Engineer: The target is the ribosomal protein L7/L12 C-terminal domain-containing protein from Hymenobacter.

Target sequence: MEPTLKITFSGWKVGMRSLRFAQLLRHQAGLGLKEAWDIKTRVLDHVPVVLELPAPTAADLFAQATALGVICTLEANT

Starting minibinder: SLEKFLKELKEEASEEDIKFVYKVLRYFIEKGIKPMPDEKEMDKKISKEVKKIAKKNGVTSELLEDLASQAVFVMLTQ

Structure prediction before any mutation:
């Protein structure tokens, strides 16, 4: 059993790199072009999005998304 | 929409990267590549064609290939 975490993307800070965020979702979360674009758009509109990912992936995604200016949090999934 | 994508692109990308994205968009238009109902198959088709164009143009940046792929997806689904 591989532990997972919930990552929530809830908004953005001024200067957020929105296109790079969509690319990050594709490559780090393994999302397709549609889902990555849809999530980026929702986050730009301040609509929270939750993903459940393996813990190492979620931690890495959290760090990188935060660096891009995305407001996000990690939570235990159990 | 493609208009929103291109606005974001101009704000985030270099002139050289923007030129490559436009070249890829023109290629898809000229070849008449149509949207596919299956989003996973469309994602695969776009990624494959973009990689071919990138090779022909000496582009090795995965980031730039992703930008171009995203642009094509937005264009085909708008």

Analyst: All structures and binding changes here are computed predictions, not measurements.

Engineer: The first mutant has F5M and F73E. Binder F5 rests against target L19 and W37, and F73 against target L33 and K34. What happens?

Analyst: It is predicted to bind far worse, with no reliable pose. Removing both rings probably costs nonpolar contact. The starting design stays the parent.

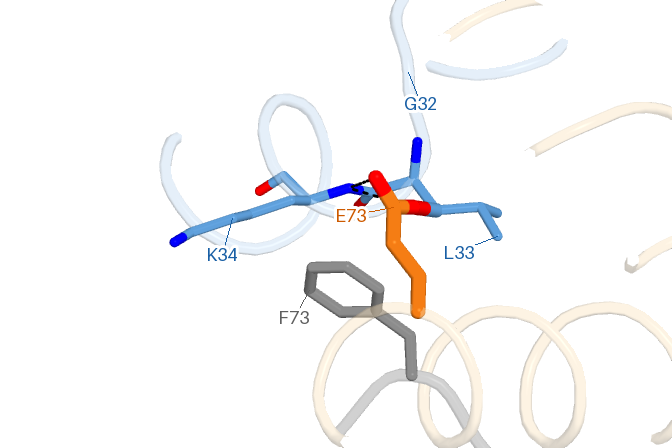
F73E near target L33 and K34, with the old side chain gray, the new one orange and target residues blue. The close-ups each come from a single predicted structure, whose polar contacts are dashed; only those that persist from model to model count as bonds in the text.

Engineer: What about F5K, E8L and L63V? Alongside F5, binder E8 contacts target S18 and L19 and forms a salt bridge with K40. L63's backbone hydrogen-bonds to target Q23.

Analyst: Predicted binding is worse, and the pose uncertain. Putting charge on a nonpolar patch or losing the salt bridge could be responsible.

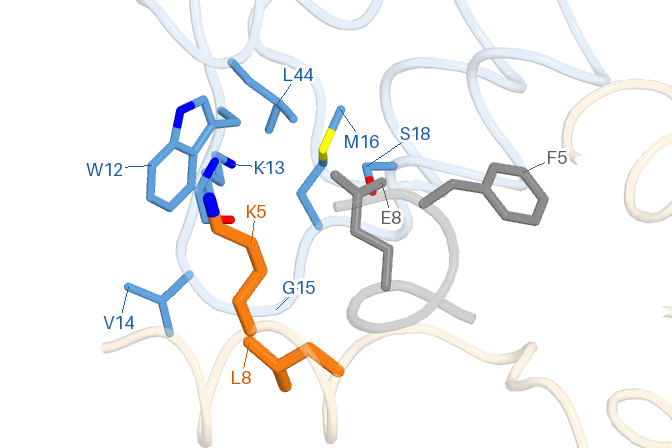
E8L and F5K overlaid on the parent's pose, near target M16, S18 and L44.

Engineer: And S69A, where helix 4 meets target L33?

Analyst: It is predicted to bind about the same, so the parent stays. Alanine still touches L33, suggesting the hydroxyl is dispensable.

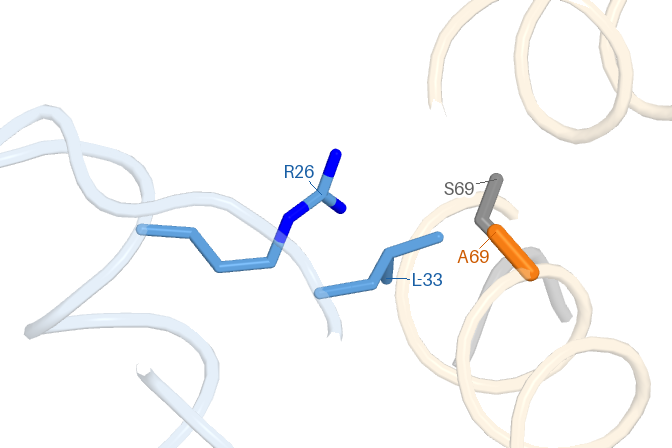
S69A beside target R26 and L33.

Engineer: Next come S1M, K4Q and F73W. Only F73 has steady contacts, with target L33 and K34.

Analyst: This mutant is predicted to bind better and becomes the parent. W73 keeps those contacts, and both it and binder M1 reach target W37, while Q4 has no steady partner. Covering W37 plausibly helps, though no single mutation can be credited.

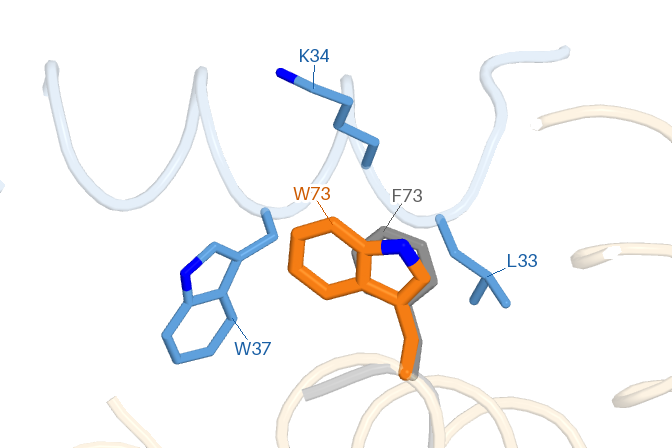
F73W with target L33, K34 and W37.

Engineer: How does S69M fare? The serine now only grazes target R26 and L33.

Analyst: It is predicted to bind better and is carried forward. Methionine also just grazes them, so contacts don't explain the gain. Its greater helix preference might, but alanine shares that and made no difference in the earlier parent.

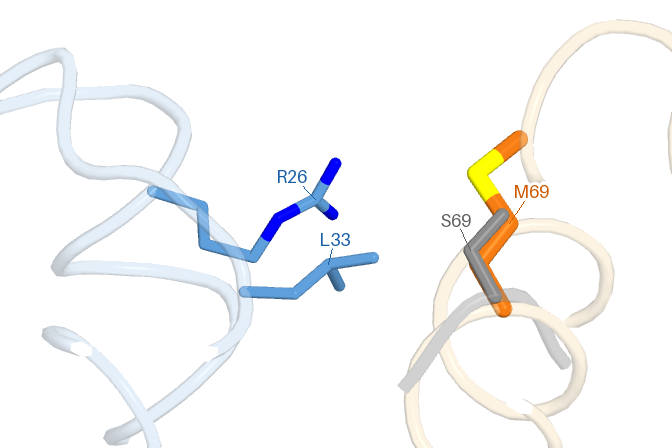
S69M beside target R26 and L33.

Engineer: What of F5I with L67I? Both original residues touch target L19, and F5 also meets W37.

Analyst: The pair is predicted to bind far worse. I67 keeps target L19, but I5 retains only W37. Binder L9 also loses L19, and E12 loses hydrogen bonds, suggesting that helix 1 sits less snugly.

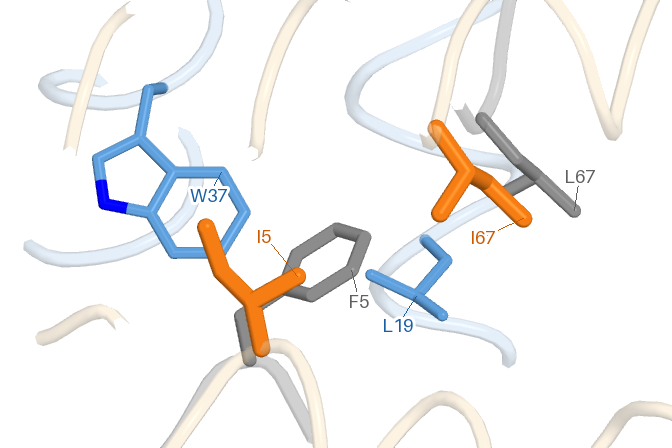
F5I and L67I with target L19 and W37.

Engineer: Now M36Q, E39P and Q70M. Loop residue M36 has no steady contact, E39 brushes target K34, and Q70 touches target L33 and W37, hydrogen-bonding to L33's backbone.

Analyst: Predicted binding is far worse. M70 lies against target A22, R26 and W37 without that bond, and neither Q36 nor P39 engages. The lost bond may matter, or proline may disturb helix 3.

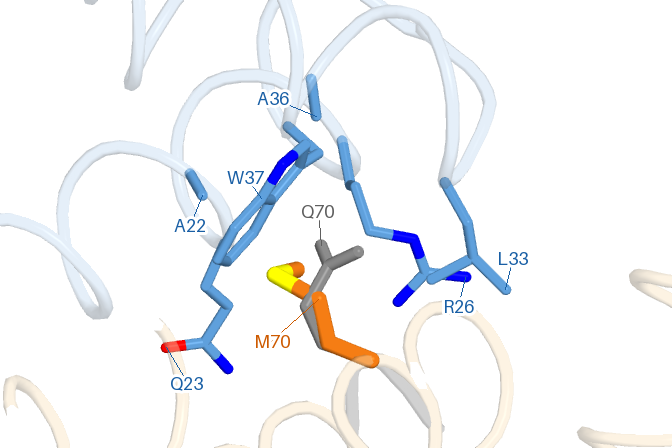
Q70M among target A22, R26, L33 and W37.

Engineer: And M42Q with V72A, in helices 3 and 4? Neither position steadily touches the target.

Analyst: The mutant is predicted to bind better and becomes the parent. The new residues make no steady contact either, leaving the gain unexplained.

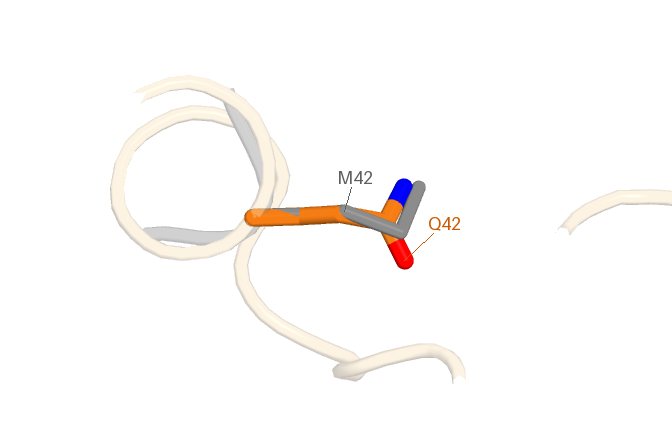
M42Q, with no target residue close enough to draw.

Engineer: Next are F5I, E12I and D66E. F5 covers target L19 and W37. E12 hydrogen-bonds to the target backbone from S18 to R20. D66 pairs with target R26 and contacts Q23 and H27.

Analyst: This one is predicted to bind far worse and has no dependable pose. Isoleucine cannot make E12's hydrogen bonds, a likely cause, though the other mutations may contribute.

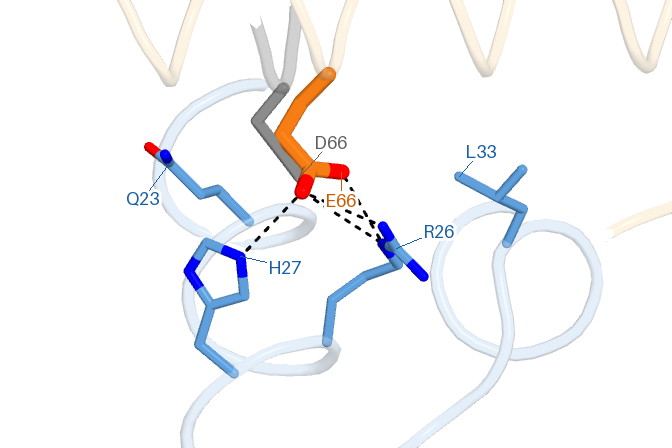
D66E near target Q23, R26 and H27.

Engineer: What about M1L, Q4M and E8L? M1 touches target W37, Q4 skims L44, and E8 bonds to S18 and K40.

Analyst: It is predicted to bind far worse. L1 keeps target W37, M4 has no steady partner, and L8 touches only target L19. Both mutants containing E8L do worse, suggesting the glutamate's polar bonds matter.

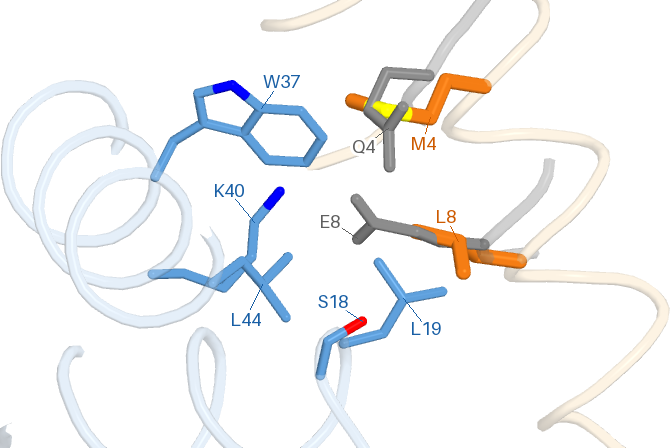
E8L and Q4M near target S18, L19, K40 and L44.

Engineer: And D43N alone? This helix 3 aspartate touches target L33 and hydrogen-bonds to its backbone.

Analyst: Predicted binding is worse. Asparagine loses the bond and scarcely reaches L33, while binder E39 and I46 lose contacts too. A carboxylate probably suits the exposed backbone NH at the start of this target helix better than an amide.

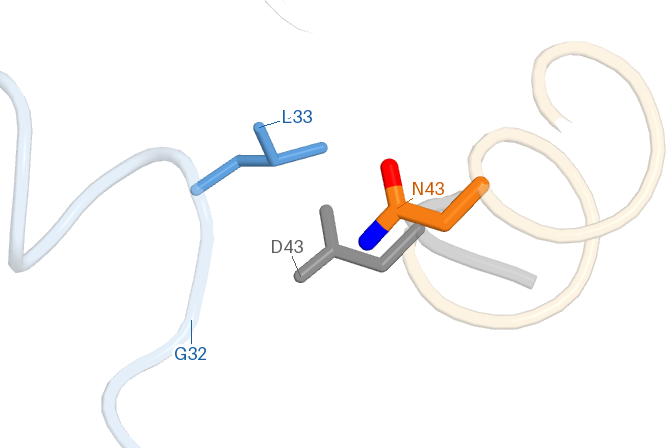
D43N beside target G32 and L33.

Engineer: How about D43Y with W73A? D43 holds that same backbone, and W73 spans target L33, K34 and W37.

Analyst: The mutant is predicted to bind far worse, with no clear placement. It likely loses both a polar anchor and a broad nonpolar surface around L33.

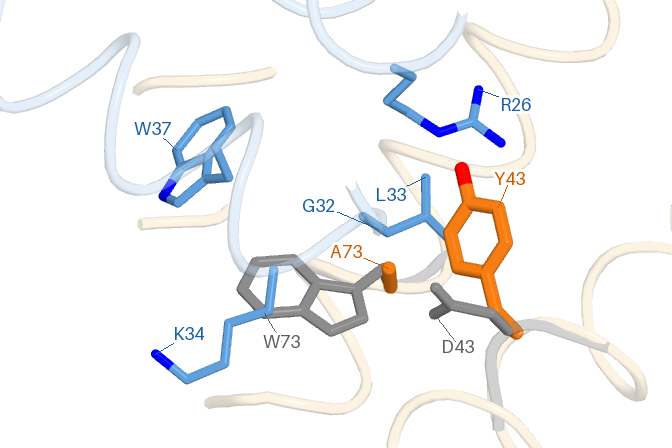
W73A and D43Y overlaid on the parent's pose, near target L33, K34 and W37.

Engineer: What does K45M do? The lysine, in helix 3, has no steady target contact.

Analyst: Predicted binding is essentially unchanged, and the parent stays. Methionine finds no partner either, which may be why.

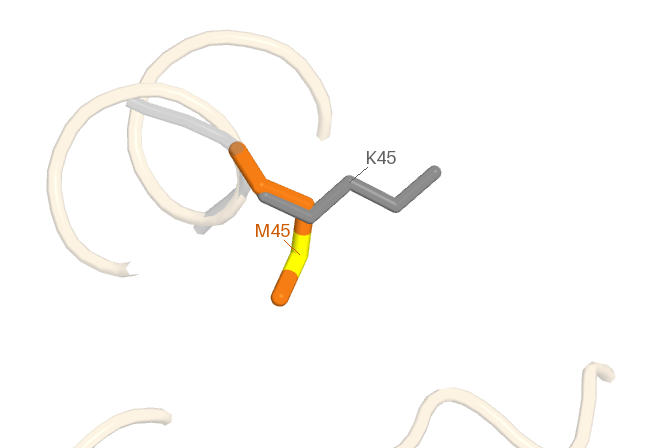
K45M, with no target residue within drawing range.

Engineer: Now E8N, D43V and L67I. E8 bonds to target S18 and K40, D43 bonds to L33, and L67 touches L19.

Analyst: It is predicted to bind far worse, without a trustworthy pose. Removing acidic anchors from separate helices is a plausible cause.

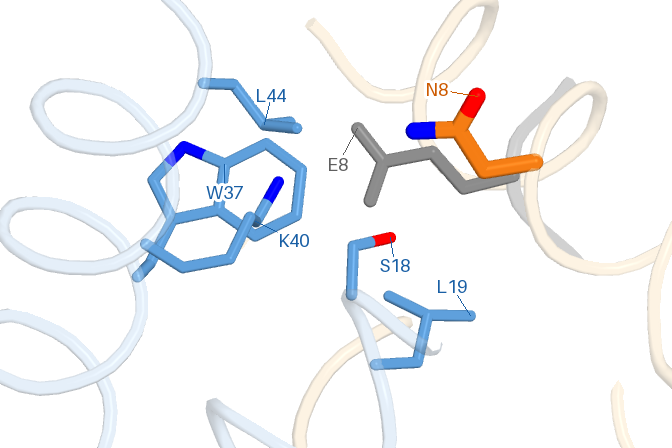
E8N overlaid on the parent's pose, near target S18, L19 and K40.

Engineer: And F5T, L63Y and L67F? F5 and L67 meet target L19, F5 also meets W37, and L63 lies against R20 and Q23.

Analyst: Predicted binding is far worse, and the pose unresolved. Shrinking one side chain while enlarging two may spoil the fit around target L19.

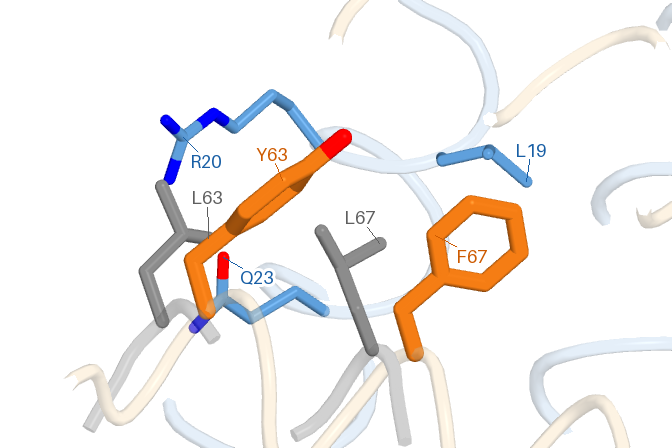
L63Y and L67F near target L19, R20 and Q23.

Engineer: What about E12Y alone? The glutamate nestles against target R17, bonding to S18 and the backbone through R20.

Analyst: It is predicted to bind far worse, with no reliable placement. The carboxylate probably caps the start of that target helix by accepting backbone hydrogen bonds, which bulky, neutral tyrosine would mimic poorly.

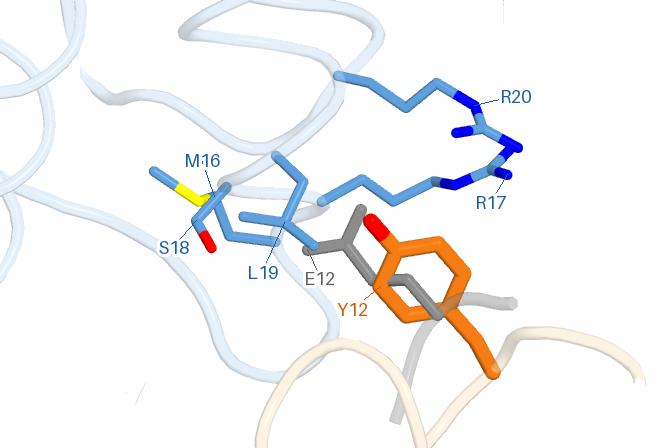
E12Y beside target R17, S18, L19 and R20.

Engineer: How do E8Q, E12R and L63I fare? E8 pairs with target K40, E12 holds that backbone, and L63 touches target R20 and Q23.

Analyst: The mutant is predicted to bind far worse, and its pose is uncertain. Removing two negative charges and adding a positive one probably suits this basic patch badly.

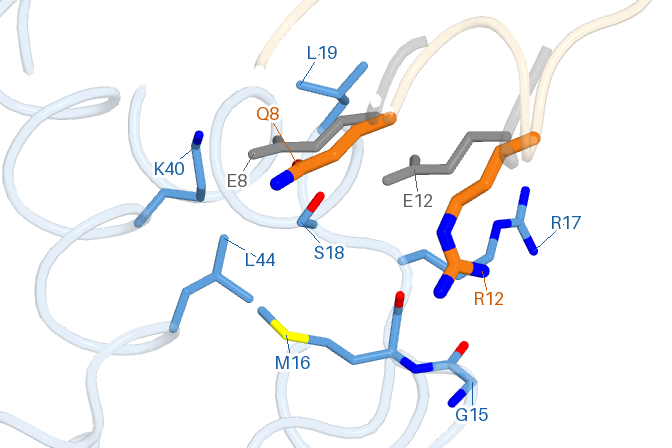
E12R and E8Q overlaid on the parent's pose, near target R17, S18, L19 and K40.

Engineer: And K19E in binder helix 2, with A71G and M75L in helix 4? None of the old residues steadily contacts the target.

Analyst: This mutant is predicted to bind better and becomes the parent. The replacements also lack steady contacts, but binder Q70 moves its hydrogen bond from the backbone of target L33 to that of L19, and leaves W37. An indirect adjustment may help, though the cause is unclear.

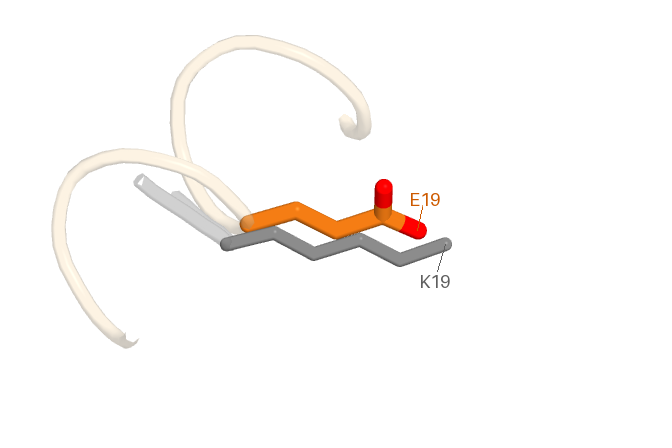
Binder K19E, with no target residue near enough to show.

Engineer: Which design is best overall?

Analyst: That last one, predicted to bind far better than the start, with a confidently modelled interface. It carries S1M, K4Q, K19E, M42Q, S69M, A71G, V72A, F73W and M75L.

Final sequence: MLEQFLKELKEEASEEDIEFVYKVLRYFIEKGIKPMPDEKEQDKKISKEVKKIAKKNGVTSELLEDLAMQGAWVLLTQ

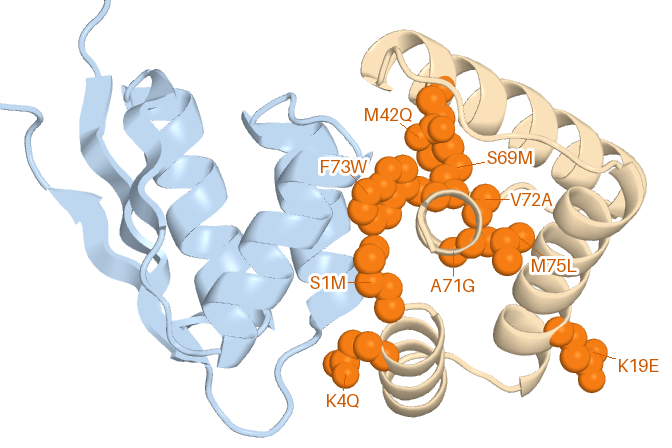
The final complex, with the target pale blue, the binder pale orange and changed side chains as orange spheres.

Engineer: What does this target want from a binder?

Analyst: The predictions favor acidic anchors around a nonpolar center. Single mutations support binder E12 at the target backbone from S18 to R20, and D43 at L33's backbone. Binder E8 and D66 pair with target K40 and R26, though they change only in combinations.

In the center, the predictions favor nonpolar F5, L9 and L67 around target L19, and a large aromatic at binder 73 across L33 and W37, with binder M1 and V74 also covering W37. Methionine is favored at binder 69, and Q70 offers a backbone hydrogen bond. The predictions disfavor neutralizing or reversing the anchors and, judging from combined mutations, removing the rings at 5 and 73 or reshaping L67.